Substitutions in a minibinder directed at beta-hydroxyacyl-ACP dehydratase

The target was beta-hydroxyacyl-ACP dehydratase from an unclassified member of Candidatus Omnitrophota.

Target sequence, possibly a single domain of the protein: MRWDLIDRFEVLKKGEYSRAKKHFTGKEDFFSEHFSGQPLVPEPLFIEMIAQTGGVLLGLGIDFKKEVILAKVAKARFFRPVAPPCHFTVEALIDEQREEGAWISGTIKLEDTPVAEATLLLVTMDSLTGGKNGRIVFNDTFLRHFDVYQVARMSEVLK

Starting sequence of the 65-residue minibinder: SKEEIKKAEIENFDKNRKKIREQLVEKGYPDEEIDMDKVKEFFIKALDIMLDSGEEDLDILFLRV

The two are predicted to dock like this:
């Protein structure tokens, strides 16, 4: 499933902030394909983890009535290599929101240590296709699996 | 001006529709599902946001989140 990059969302403050958790055991298929030595988490996965964490946040703000599409990675920094097993906290902030989309600032931490950050442009619009593509990420099955609206409701109560 | 830059970028998009479509296929979009009018709409939306933000690098990705 395309959902293997996030374990759960902990916080979804609509229009503001999201936090998610992800772990890698080291047994994931993408680790075995690259090196004979100890594998490292591929840096493009950090970008995708940020994009999904910020994308769900942006999609929540529009009740998922439009698709969320990554248009640009403006700033990406990778502070250190990471080997599994590892547990990440992924955070996203909506910096500058418009009707057409938003700039998102994302960070990934290993415990309290920053390991990646990026600034992304996400665009919201009707599908680029006829809506028949099984590649729509934030569909009803996704929203139920991650309990998105429940997490959002609890995030408003807890401040 | 922003309007002159926007016009030039849209003209460049229209001149390169076939190449842009090929890039989308390489990124995993099924060719038969690509709607180039929707792709142009996406491009313009991204372009508007970047120009309003003062972004100088106007390269755009087409990746689903």
């Amino acid at each position: 499933m395309r959902w293997d990059l996030i374990d759960r969302f902990e916080v979804l403050k609509k229009g503001e902030y999201s936090r998610a958790k992800k772990h890698f055991t080291g047994k994931e298929d993408f680790f075995s394909e690259h090196f004979s030595g100890q594998p490292l988490v591929p840096e493009p996965l950090f970008i995708e983890m940020i994009a999904q964490t910020g994308g769900v946040l942006l999609g929540l703000g529009i009740d998922f009535k439009k698709e969320v599409i990554l248009a640009k990675v403006a700033k990406a920094r990778f502070f250190r290599p990471v080997a599994p097993p590892c547990h990440f906290t992924v955070e996203a902030l909506i910096d500058e929101q418009r009707e057409e989309g938003a700039w998102i600032s994302g960070t990934i931490k290993l415990e309290d240590t920053p390991v990646a950050e990026a600034t992304l442009l996400l665009v919201t619009m009707d599908s680029l296709t006829g809506g028949k593509n099984g590649r729509i990420v934030f569909n009803d099955t996704f929203l139920r699996h991650f309990d998105v609206y429940q997490v959002a409701r609890m995030s408003e109560v807890l401040k | 001006s922003k309007e002159e830059i926007k016009k030039a970028e849209i003209e460049n998009f229209d001149k390169n529709r076939k190449k842009i479509r090929e890039q989308l296929v390489e990124k995993g979009y099924p060719d038969e599902e690509i709607d180039m009018d929707k792709v142009k709409e996406f491009f313009i939306k991204a372009l508007d946001i970047m120009l309003d933000s003062g972004e100088e690098d106007l390269d755009i990705l087409f990746l689903r989140v």

Every structure and every statement about binding below came from computation, and none was measured experimentally.

The first mutant, Pro30Asn + Ile49Asp, was predicted to bind far worse than the starting design, which remained the template (the best design so far, from which each mutant was made). Binder Pro30, in a loop, had rested against target Arg135, while Ile49, in the second helix, had packed on target Arg98, Glu100, Gly101, Trp103 and Leu121. The mutant could not be placed reliably. Burying a carboxylate beside tryptophan and leucine was a plausible cause, although the two substitutions were not separated.

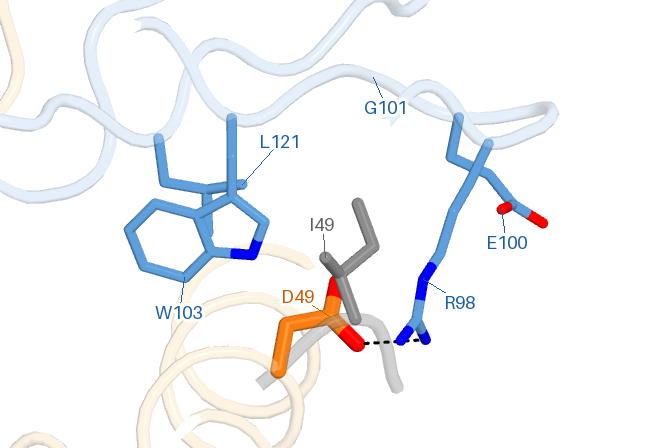
Ile49Asp beside target Arg98, Glu100, Trp103 and Leu121, with the old side chain in gray, the new one in orange and target residues in blue. Only one of the repeated predictions is pictured each time, with dashes for its possible hydrogen bonds; the text goes by what most predictions agree on, which may be fewer bonds.

The likely effect of Ile49Arg alone was much weaker predicted binding, and no dependable pose emerged. Although arginine might have paired with target Glu100, neither charge tried here had given a credible complex, suggesting that the patch around target Trp103 and Leu121 required a nonpolar partner.

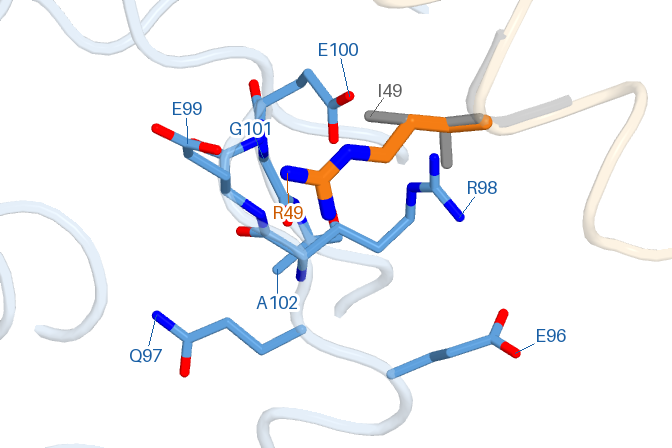
Ile49Arg laid onto the template's pose, with target Glu96 through Ala102.

In the model, Asp48Asn left the binder no better or worse at binding, and it was not retained. This second-helix residue grazed target Arg98 as aspartate and target Glu100 as asparagine, so its charge seemed to matter little.

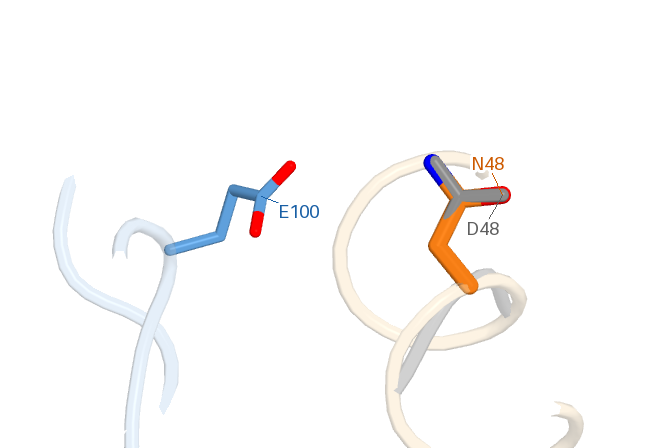
Asp48Asn and target Glu100.

The Phe42Arg substitution severely compromised predicted affinity. From the second helix, the phenylalanine ring had covered a hydrophobic surface formed by target Ile69, Ala71, Val123, Met125 and Leu128. With arginine, the binder had no convincing placement, probably because that surface could not compensate a charged group for the loss of its surrounding water.

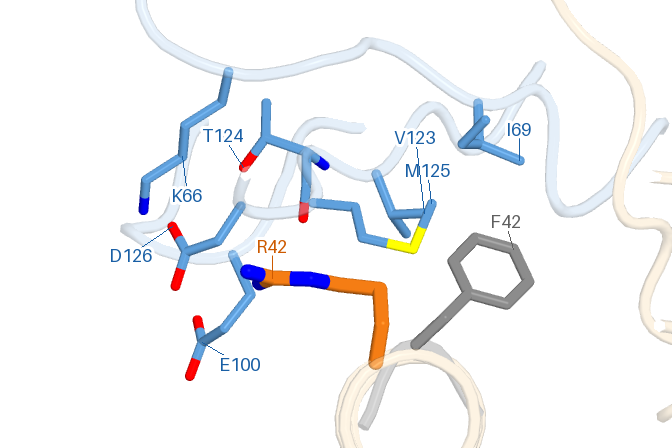
Phe42Arg with target Lys66, Ile69, Val123 and Met125.

For Phe42Leu, the computed consequence was that binding worsened. Leucine still packed on target Ile69, Val123, Met125 and Leu128 but no longer on Ala71, and binder Glu41 and Lys45 lost their packing on target Met125. A nonpolar side chain thus appeared sufficient to preserve the pose, while the larger ring filled the site better.

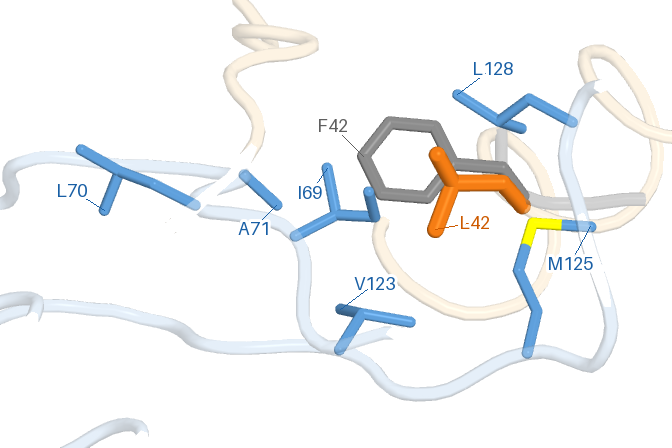
Phe42Leu among target Ile69, Ala71, Val123, Met125 and Leu128.

The expected effect of Met50Phe was far weaker binding. This second-helix methionine had lain against target Lys72, Trp103 and Leu121, and the mutant yielded no trustworthy complex. Since both residues are hydrophobic, shape was the likelier cause: a rigid ring may not have fitted where a flexible chain did.

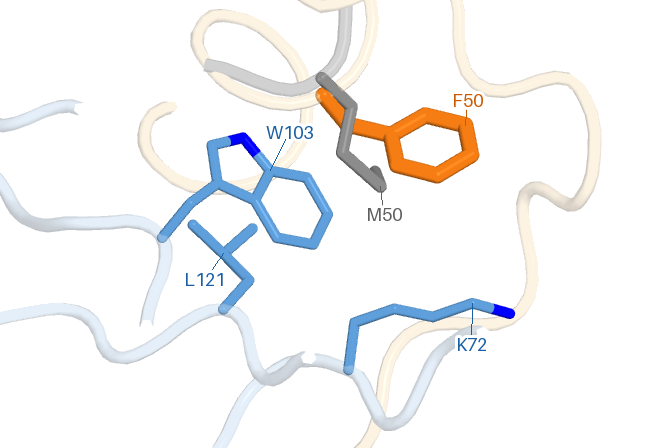
Met50Phe with target Lys72, Trp103 and Leu121.

As modelled, Asp52Gln left binding about the same, and the template was unchanged. On the second helix, a salt bridge to target Arg98 gave way to a hydrogen bond, and binder Arg64 gained a hydrogen bond to the backbone of target Arg135. A neutral polar partner apparently served target Arg98 about as well as an acidic one.

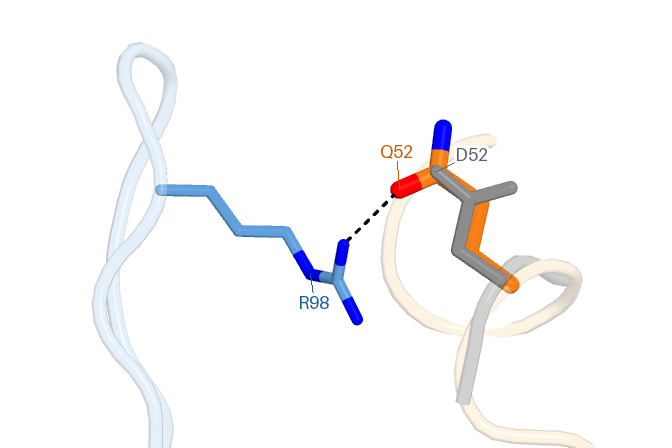
Asp52Gln and target Arg98.

The Lys45Ile substitution boosted predicted affinity, and this mutant became the template. The lysine, in the second helix, had packed on target Glu100, Val123 and Met125 while holding its positive charge near target Lys66. Isoleucine kept the contacts with Glu100 and Val123, and binder Ser53 gained a hydrogen bond to target Arg98. Relief of charge repulsion probably outweighed the lost packing, which also included binder Pro30 on target Arg135 and binder Ile49 on target Glu100.

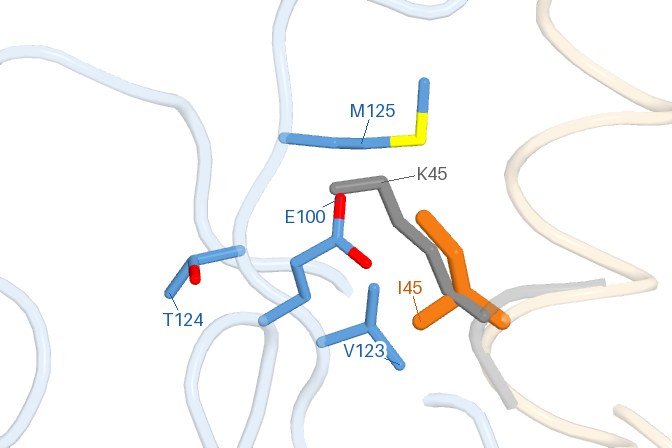
Lys45Ile with target Glu100, Val123, Thr124 and Met125.

For Leu61Val + Leu63Ile + Arg64Tyr, predicted binding held, and the template stayed. In the binder's C-terminal loop, residues 61 and 63 kept their backbone hydrogen bonds to target Ala71 and Leu70, which may explain their tolerance of new side chains. Val61 no longer reached target Lys72, whereas Tyr64, replacing a loosely engaged arginine, packed on target Arg135 and hydrogen-bonded through its backbone to target Arg2.

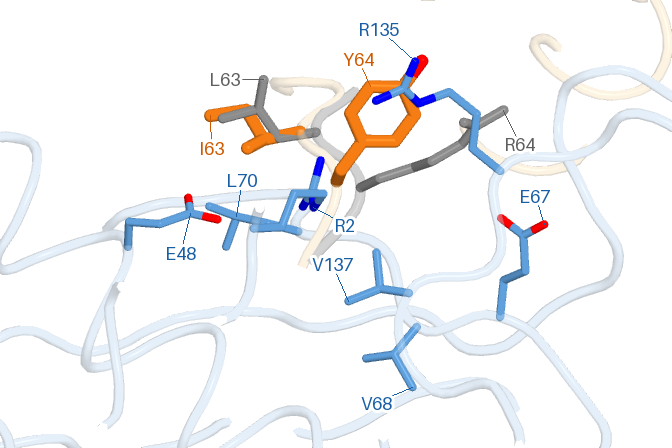
Arg64Tyr and Leu63Ile with target Arg2, Leu70 and Arg135.

Glu41Leu + Val65Gly was expected to make binding neither stronger nor weaker, and it was not adopted. Binder position 41, in the second helix, packed on target Met125 with either side chain. The terminal valine had touched target Ala51, Gln52, Val68, Ile69, Leu70 and Phe138 and paired with the backbone of Val68, whereas glycine merely brushed target Glu48. The contacts did not explain why this loss cost so little.

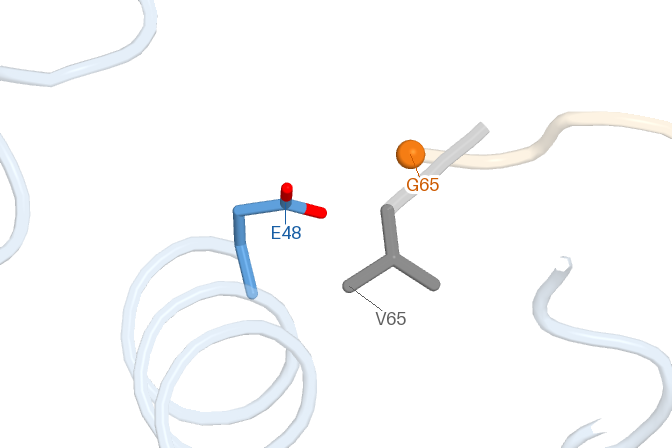
Val65Gly and target Glu48, with the old binder laid onto the new pose.

In the model, Ala46Asp + Ser53Gly left the binder far worse at binding, without a reliable pose. Binder Ala46 had sat at the edge of contact with target Ala71, Leu121 and Val123, and binder Ser53 had hydrogen-bonded to target Arg98 and Trp103. A charge facing nonpolar residues, the loss of those bonds or a second helix loosened by glycine could each have contributed.

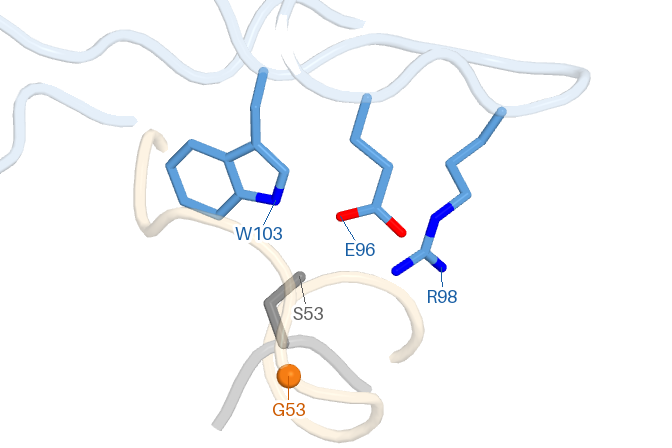
Ser53Gly laid onto the template's pose, with target Glu96, Arg98 and Trp103.

The Phe42Met substitution compromised computed affinity. Methionine reached the same target residues as phenylalanine, although binder Glu41 lost its packing on target Met125. Together with the leucine result, this suggested that a broad, rigid ring covered the surface better than an aliphatic chain did.

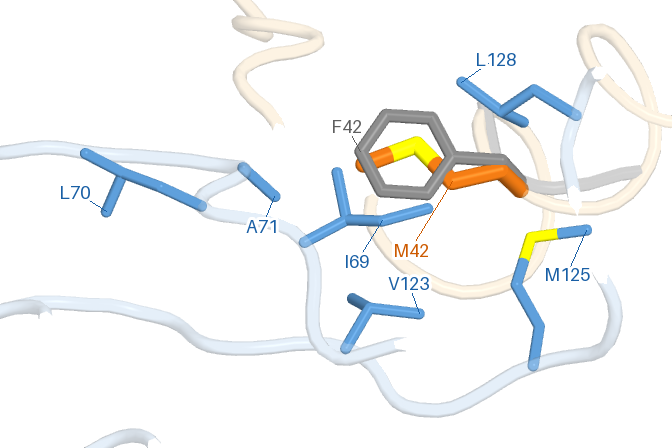
Phe42Met among target Ile69, Ala71, Val123, Met125 and Leu128.

With Phe42Asp + Glu55Trp, predicted binding worsened greatly, and no credible complex emerged. Binder Glu55, in a loop, had only skimmed target Lys72, Ala74 and Trp103. The tryptophan's effect was not isolated, but replacing the ring with a charge at binder position 42 was the likelier cause, as it echoed Phe42Arg.

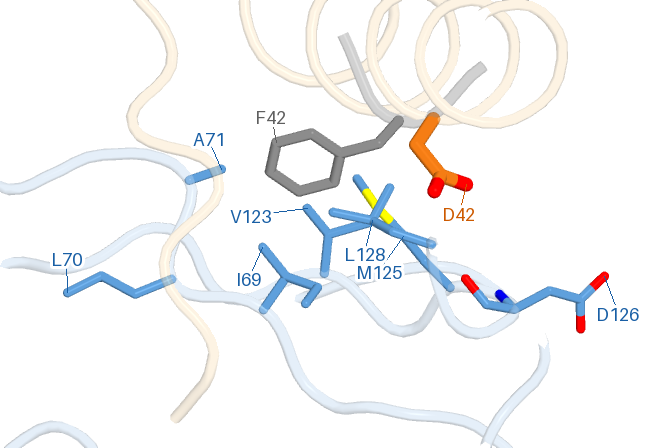
Phe42Asp among target Ile69, Ala71, Val123, Met125 and Leu128.

The predicted effect of Leu63Ile + Arg64Pro was stronger binding, and both substitutions entered the template. Ile63 preserved the packing and backbone hydrogen bond with target Leu70, while Pro64 exchanged the arginine's glancing contacts for a backbone hydrogen bond to target Arg2. Both Ile63 and that bond had appeared in an earlier mutant without benefit, so stiffening of the loop by proline was a possible, though untested, explanation.

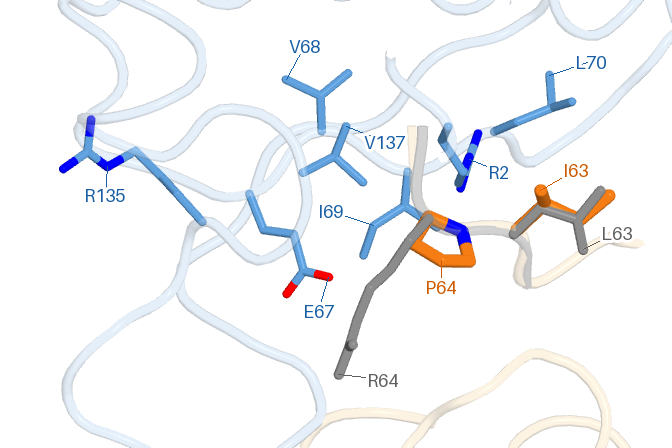
Arg64Pro and Leu63Ile with target Arg2, Val68, Leu70 and Arg135.

As modelled, Lys27Asn + Asp35Glu + Asp37Glu left the binder better at binding, and all three were carried forward. In the loop before the second helix, Glu35 retained the backbone hydrogen bond to target Leu128 and the packing on Thr129, and also reached Gly130. Binder Lys38 traded target Met125 for Gly130. The helical binder positions 27 and 37 made no persistent target contact before or after. Closer engagement of the target loop may have helped, but no single substitution could be credited.

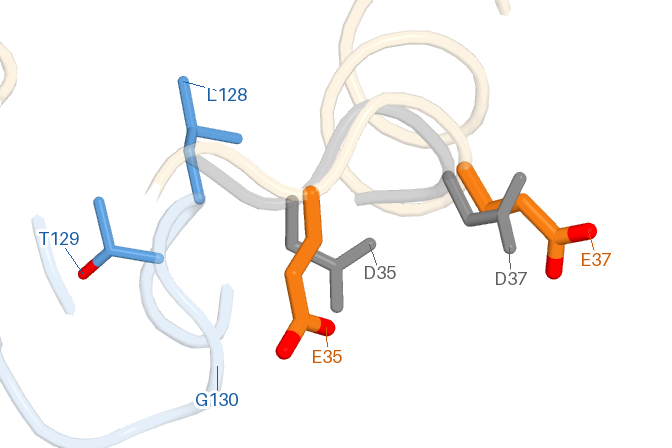
Asp35Glu and Asp37Glu with target Leu128, Thr129 and Gly130.

Glu33Leu + Ala46Gln + Phe62Tyr sharply reduced predicted affinity. In the binder's loops, residue 33 still rested on target Thr129 and residue 62 still grazed target Ile69 and Leu70. Gln46 pressed on target Ala71 and Val123, while binder Lys38, Ile45 and Met50 lost target Gly130, Val123 and Trp103, respectively. A larger polar residue at position 46 may have wedged the helix away.

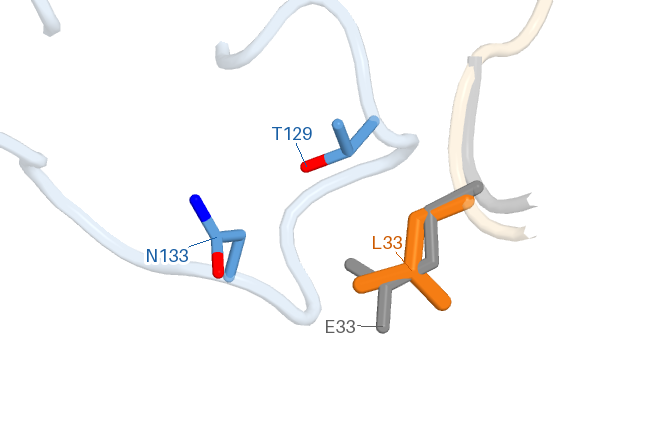
Glu33Leu with target Thr129 and Asn133.

For Glu33Leu + Ala46Phe + Leu58Tyr, computed binding worsened. Leu33 added contacts with target Lys132 and Asn133, Phe46 packed on target Ala71, Lys72 and Leu121, and loop residue 58 remained marginal to target Lys72. Binder Ile45 shifted from target Val123 to Met125, and binder Lys38 and Met50 lost target Gly130 and Leu121, respectively. Every replacement of Ala46 had accompanied a decline, hinting at limited room, although none was tested alone.

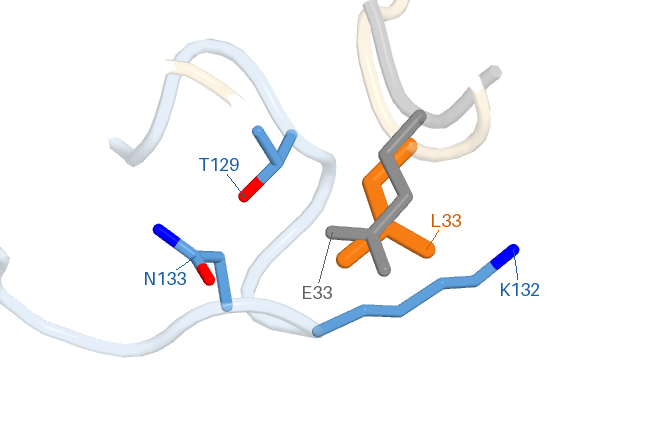
Glu33Leu with target Thr129, Lys132 and Asn133.

The expected effect of Leu24Val + Leu61Phe was neither stronger nor weaker binding, and the template stood. Binder residue 24, in the first helix, scarcely reached target Leu128 in either form. Phe61 exchanged packing on target Leu70 for Val73 but kept the backbone hydrogen bond to Ala71, again suggesting latitude in this side chain.

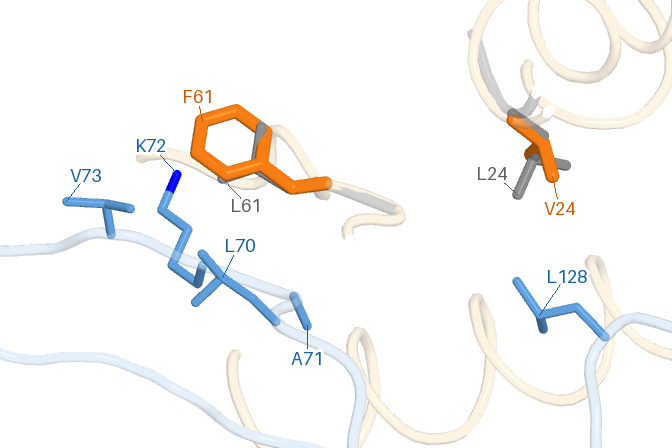
Leu61Phe and Leu24Val with target Leu70, Ala71, Lys72, Val73 and Leu128.

The best design therefore carried Lys27Asn + Asp35Glu + Asp37Glu + Lys45Ile + Leu63Ile + Arg64Pro. It was predicted to bind far better than the starting design, and its interface was modelled with confidence.

Final sequence: SKEEIKKAEIENFDKNRKKIREQLVENGYPDEEIEMEKVKEFFIIALDIMLDSGEEDLDILFIPV

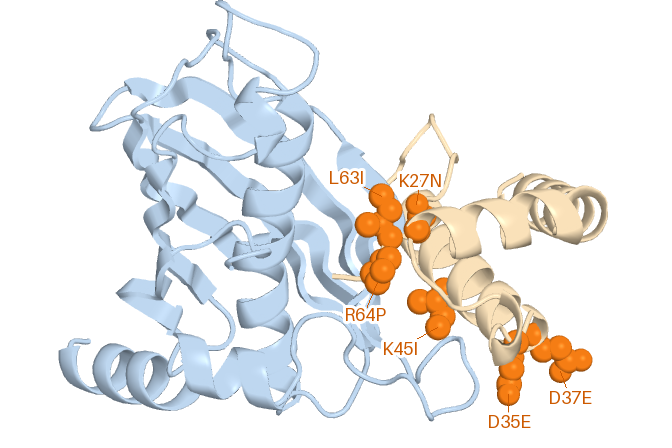
The final complex, with the target in pale blue, the binder in pale orange and the side chains that differ from the start as orange spheres.

Overall, the predictions favored a second helix that presented a closely fitted nonpolar face to the target's strands. This meant an aromatic ring at binder position 42, over target Ile69, Ala71, Val123, Met125 and Leu128, together with isoleucine at 49 and flexible methionine at 50, against target Trp103 and Leu121. Binder position 45 did better with isoleucine than with a positive charge near target Lys66, and position 46 probably needed to stay small. At the edge of this face, polar binder residues 52 and 53 engaged target Arg98, with no apparent need for a charge at 52.

In the loops, the favored designs kept backbone hydrogen bonds from binder residues 35, 61 and 63 to target Leu128, Ala71 and Leu70, respectively. Positions 61 and 63 accepted the nonpolar alternatives tried, and Glu35 and Pro64 each belonged to a beneficial combination. The predictions argued against charge at binder positions 42 and 49, aliphatic replacements for Phe42, phenylalanine at 50 and, less certainly, anything larger than alanine at 46.